A lone tyrosine, set just after a proline and a lysine, offers an aromatic face and a hydroxyl group at a helical site otherwise rich in aliphatic side chains. It belongs to the target, the calcium-binding protein S100-A8 from Sorex. The binder is a 93-residue minibinder. Every structure and binding effect described here is a prediction, and nothing has been measured.

The target sequence is MLTDLENSLNTLIDVFHKYSLQKGNNHAVDKNDFKKLIDTECPKYTKSKDSNTWFKELDINSDGAVNFEEYLILLIKIGVIAHEQSHSE

The starting design, which has no reliably modelled position on the target, is SEEEEREKLIKEVQSYLPEFAEIIKSPEEALKDMENDPDDSPTLIKLFRALVNFLKALYKEIISKLEEAIKKFADNDIDILKAILRILKKINN

This is the structural model for those sequences.
Amino acid sequence: MLTDLENSLNTLIDVFHKYSLQKGNNHAVDKNDFKKLIDTECPKYTKSKDSNTWFKELDINSDGAVNFEEYLILLIKIGVIAHEQSHSE
Amino acid sequence: SEEEEREKLIKEVQSYLPEFAEIIKSPEEALKDMENDPDDSPTLIKLFRALVNFLKALYKEIISKLEEAIKKFADNDIDILKAILRILKKINN
């Protein structure tokens, strides 16, 4: 029996894996796949800031890829942007 | 001491809770806008539904872990509080 936390996490993981490249034990989204994620799923909310800037802000441990935790931070930041856009302009 | 560090971490996490509750509102409102815009992908809508549910569940879990730490019921409360605080600080940044 899965909790709401586990069910919602599984959904988030499924989409992350759509864009992540699995090379042995690398479970992260590199720059190219990150750009695809941004351009495909979030184009409306990311035009004012390019994918390299997003990638740099999210690559907290500076390993050259966006891991799952950093991916979640991206989604939260996009929600803030969407809220600000609906609120101000 | 460990007790002083625990209490400091508890207070710091508590100070971020109102901001975290406010952060959940933005994805909820974004989801409404996304469902009304045919240019937003079905995958993004699915992501934001999952994100909202996850954040609400995480908020409840954070409250539960704070209560446990205040009552000193777990050996690794300091590590858990540090992990929570790391997430909250990144979101608030």

In trial 1, with D40->S in the binder's loop and A57->F in its second helix, the binder likely ranks alongside the starting design. Removing a charge and adding an aromatic ring leave its placement uncertain, and neither mutation is kept.

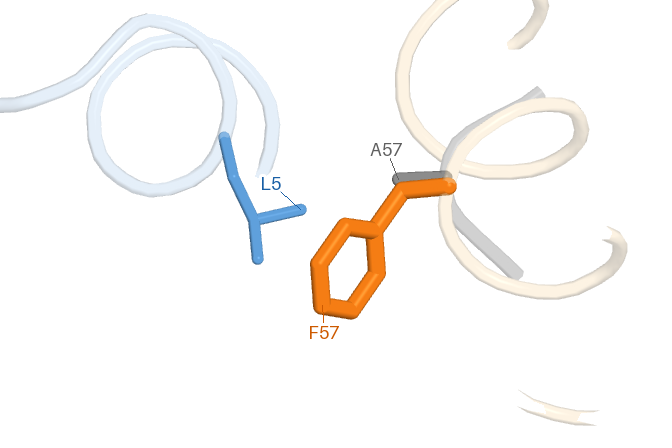
A57->F near target L5, with the old side chain gray, the new one orange and target residues blue. Throughout, dashed lines are the polar contacts of just the one model drawn; some don't hold up in repeat predictions, and the text doesn't count them.

The thing to know about trial 2, L44->Y with L58->Y, is that it weakens the predicted interaction. Two leucines of the second helix become larger, more polar rings, but without a dependable model of the complex, no contact explains the decline.

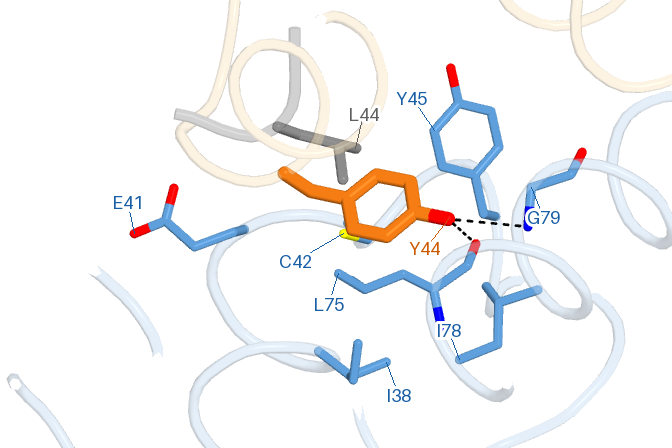
L44->Y among target E41, C42, Y45, L75 and I78.

Relative to the starting design, F54->Y and L58->G in trial 3 make the modelled interaction weaker. Glycine tends to destabilize a helix and a hydroxyl is costly to bury, though the unsettled placement leaves either explanation a guess.

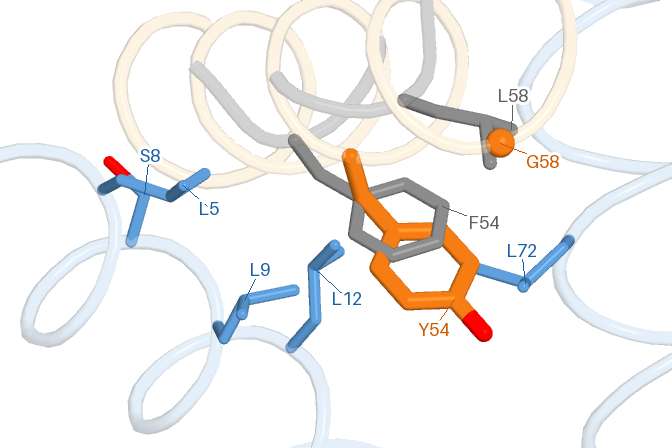
F54->Y and L58->G with target L5, S8, L9, L12 and L72.

All told, the L51->F and N53->S variant of trial 4 is predicted to bind about as well as the starting design. Contacts can now be read in the second helix: F51 rests against target L12, L75 and I76, while S53 grazes D4 and S8. They bring no clear gain, and the pair is dropped.

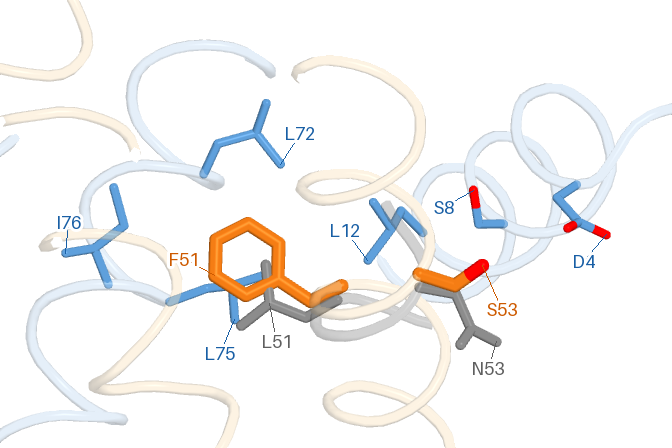
L51->F and N53->S with target D4, S8, L12, L75 and I76.

With L47->F and F54->N in trial 5, the binder likely ranks below the starting design. The second helix gains a ring at one position and trades a ring for a small amide at another. The placement is too uncertain to show which matters.

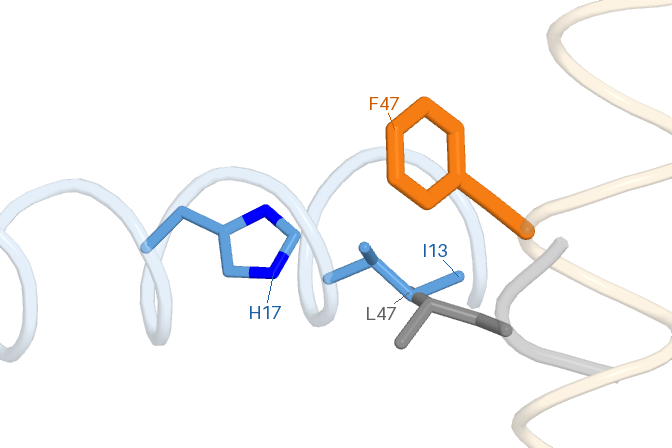
L47->F near target I13 and H17, with the old binder laid onto the new pose.

Trial 6 pairs I23->R in the first helix with A50->I in the second, and this weakens the computed interaction. One mutation adds charge and the other branched bulk, but again there are no trustworthy contacts to interpret.

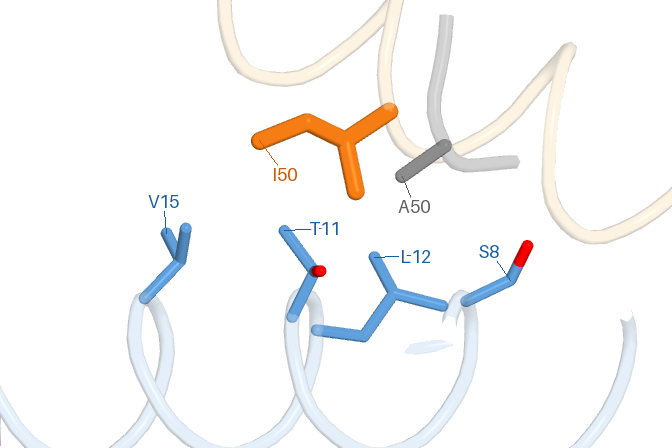
A50->I with target S8, T11, L12 and V15.

Relative to the starting design, S26->I and D40->V in trial 7 make the predicted interaction stronger. The binder now has a defined position, with I26 of the first helix against target G79 and V80, and V40 of the loop against the tyrosine, Y45. Both mutations put nonpolar side chains on nonpolar surface, which plausibly helps to seat the binder. This becomes the best design so far.

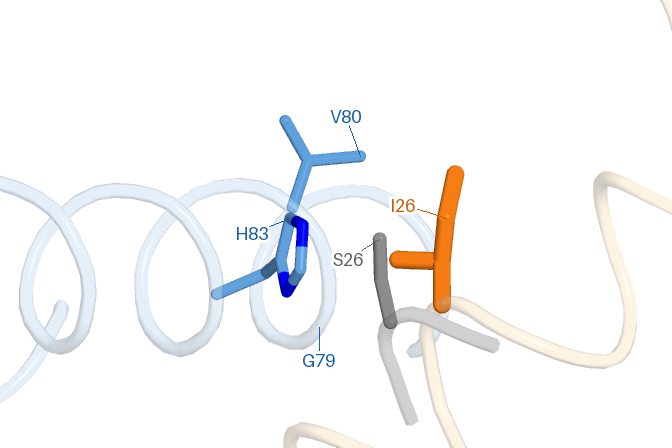
S26->I with target G79, V80 and H83.

All told, the P27->V and K90->M variant of trial 8 is predicted to bind far more strongly. In the third helix, K90 has no lasting contact, whereas M90 lies against target E69 and I73, its flexible, uncharged chain suiting the isoleucine. Position 27 makes no consistent contact before or after, but losing a proline may steady the first helix, where I26 exchanges target G79 for H83. The credit cannot be divided, and both mutations are carried forward.

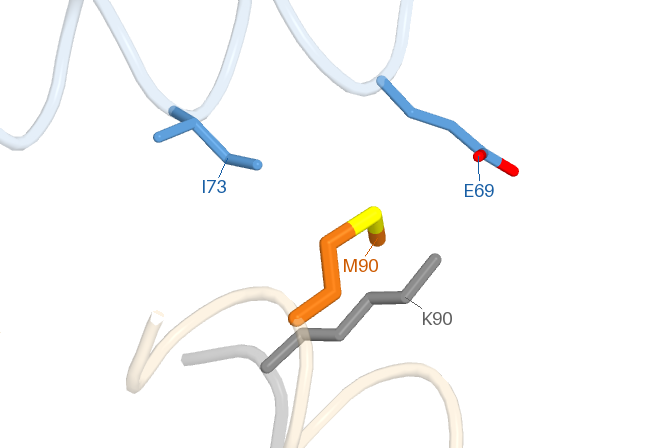
K90->M with target E69 and I73.

With L44->H and A50->M in trial 9, the binder likely ranks far below the best design so far. L44 lies against target C42 and Y45; histidine gives up the tyrosine and hydrogen-bonds to the backbone of E41 and C42. A50 fits against target S8, T11 and L12, while methionine keeps only T11. Binder S41 and T43 also lose target E41, suggesting that the larger side chains displace the helix.

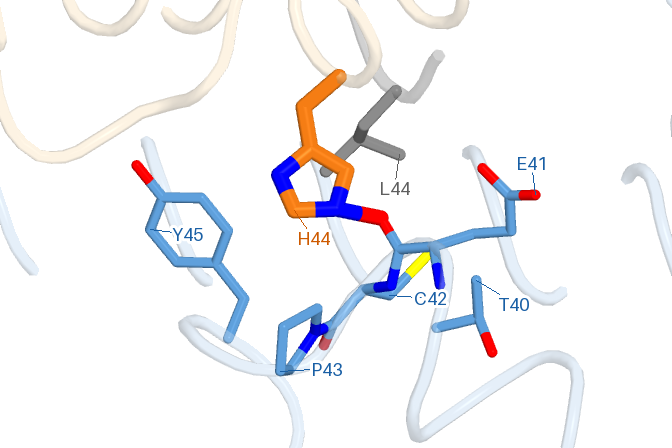
L44->H with target E41, C42, P43 and Y45.

The thing to know about I26->Q with F54->N, in trial 10, is that the pair weakens the predicted interaction. Glutamine retains target H83 but loses V80. F54 covers target L5, L9 and L12, while asparagine reaches only L12 of these and hydrogen-bonds to S8. Polar amides appear to be poor substitutes on these greasy patches.

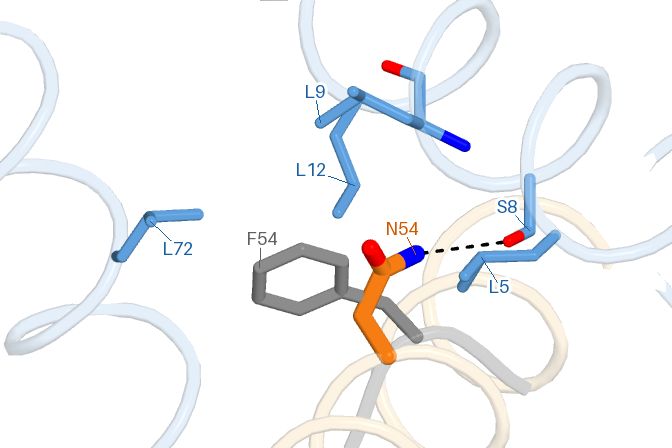
F54->N with target L5, S8, L9 and L12.

Relative to the best design so far, M34->K and A50->E in trial 11 make the modelled interaction weaker. Lysine preserves methionine's contact with target Y45 and adds A82 and a hydrogen bond to S86, but brings its positive charge close to target K44. Glutamate hydrogen-bonds to target S8 while sitting against T11 and nonpolar L12. Repulsion and the cost of burying charge may outweigh the new bonds.

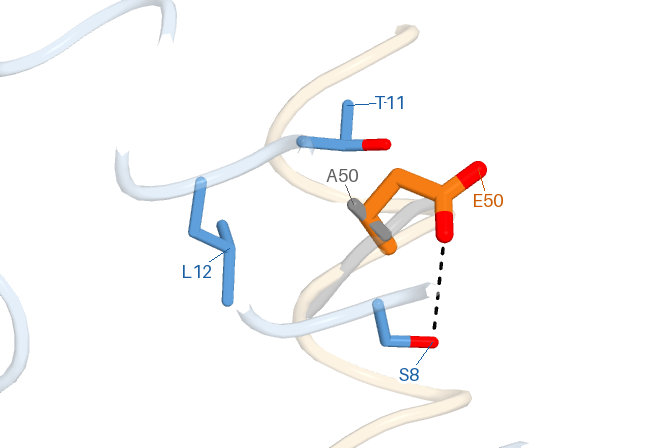
A50->E with target S8, T11 and L12.

All told, the I26->S and M90->L variant of trial 12 is expected to bind more weakly. Leucine touches the same target residues as methionine, E69 and I73, whereas serine keeps H83 and loses V80. That points toward position 26, although a poorer fit of leucine cannot be excluded.

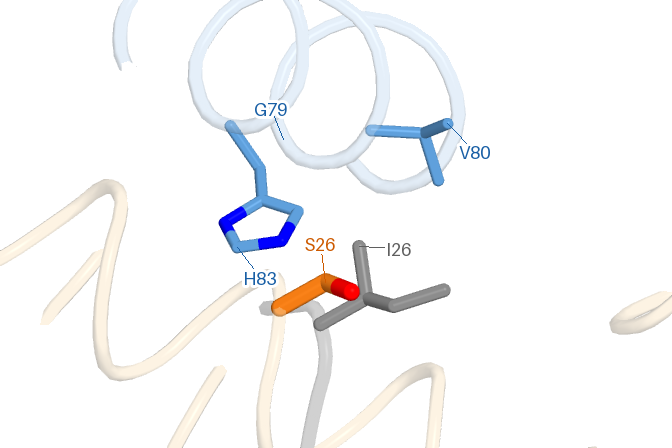
I26->S with target G79, V80 and H83.

With I26->D and T43->N in trial 13, the binder likely ranks far below the best design so far. Aspartate also fails to reach target V80. In the second helix, threonine nestles against target V15 and E41, but asparagine has no steady partner. The neighboring loop loses its contacts with target Y45 and E41, so the disturbance seems to spread.

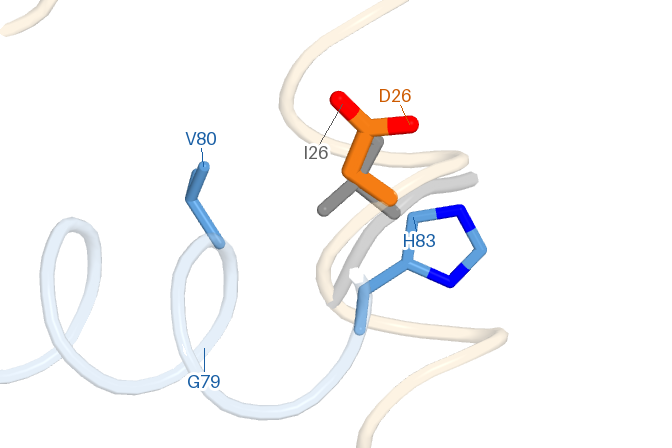
I26->D with target G79, V80 and H83.

Trial 14 combines D33->H with V40->N, and this strengthens the predicted interaction. In the first helix, histidine stays against target S86 but lacks aspartate's hydrogen bond. Asparagine retains valine's contact with target Y45 and adds a hydrogen bond to it, a plausible match for a ring that also bears a hydroxyl. Binder A30, M34 and D37 gain contacts with target H83, A82 and K44, respectively. Either mutation could be responsible, and both enter the best design so far.

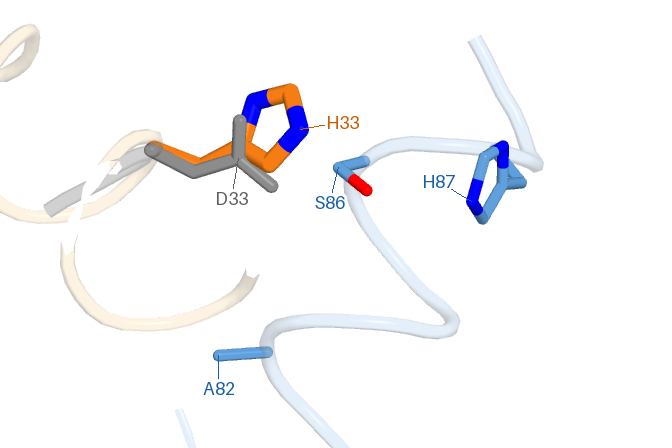
D33->H with target A82, S86 and H87.

Relative to the best design so far, K46->F and L51->F in trial 15 make the computed interaction weaker. F46 adds target V15 to lysine's contact with T11, and F51 adds L12 and I76 to leucine's contact with L75. Yet binder T43 loses V15, and the backbone hydrogen bond between binder F54 and target S8 disappears. The two rings may crowd an already fitted helix.

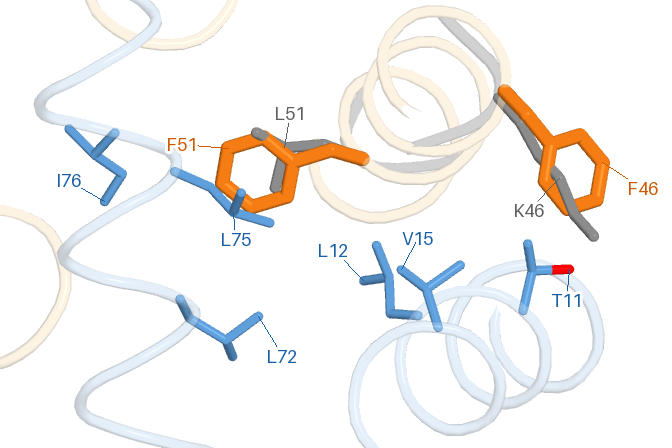
L51->F and K46->F with target T11, L12, V15, L75 and I76.

All told, the E29->D and L44->N variant of trial 16 is predicted to bind far more weakly. Aspartate preserves glutamate's hydrogen bond to target H83. Asparagine, however, abandons leucine's contact with target Y45 and only brushes E41 and C42, while the binder's loop loses contacts with K44 and E41. Position 44 is the likelier cause, though it is not changed alone.

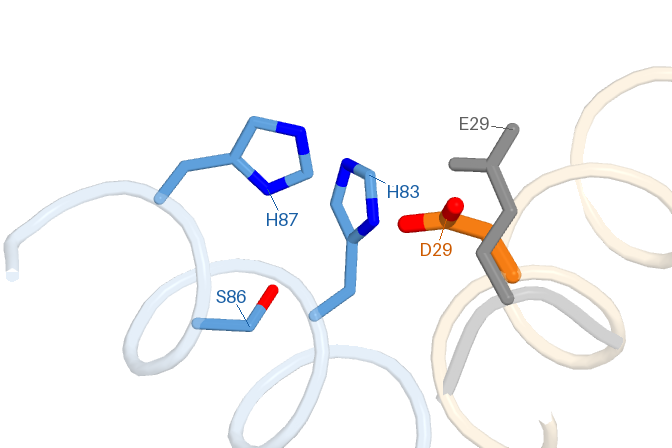
E29->D with target H83, S86 and H87.

The best design overall comes from trial 14 and carries S26->I, P27->V, D33->H, D40->N and K90->M. It has a confidently modelled interface and is predicted to bind far better than the starting design.

Its sequence is SEEEEREKLIKEVQSYLPEFAEIIKIVEEALKHMENDPDNSPTLIKLFRALVNFLKALYKEIISKLEEAIKKFADNDIDILKAILRILKMINN

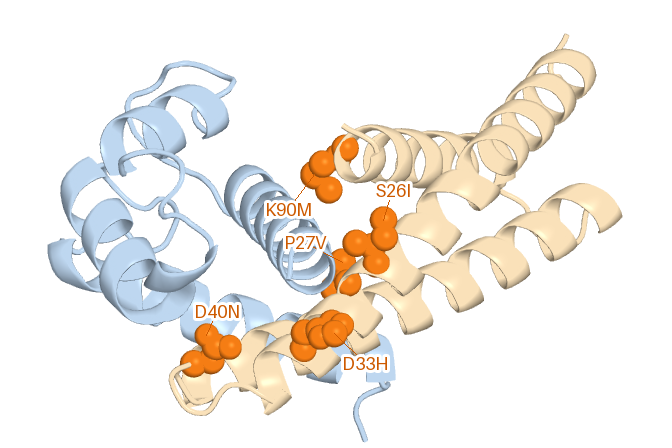
The final complex, with the target pale blue, the binder pale orange and side chains that differ from the start as orange spheres.

For this target, the predictions favor a nonpolar second helix: binder L44 against Y45, L47, F48 and L51 around target L75, a small A50 against T11 and L12, and F54 across L5, L9 and L12. On either side, they favor hydrophobic side chains like binder I26 on target V80, M90 on I73 and I91 on I76, with no proline at position 27.

Polar groups fit where they have a partner. Binder E29 hydrogen-bonds to target H83, N40 to Y45 and S41 to E41, while D37 and D39 form salt bridges with target K44. Binder T43 bridges target V15 and E41, and H33 rests on S86.

The predictions disfavor polar replacements at binder positions 26, 44 and 54, larger side chains at 50, extra rings at 46 and 51 together, and positive charge near target K44. Because every trial changes two residues, these preferences are inferences, firmest where they recur. The most consistent is that a new hydrogen bond does not appear to repay lost nonpolar packing.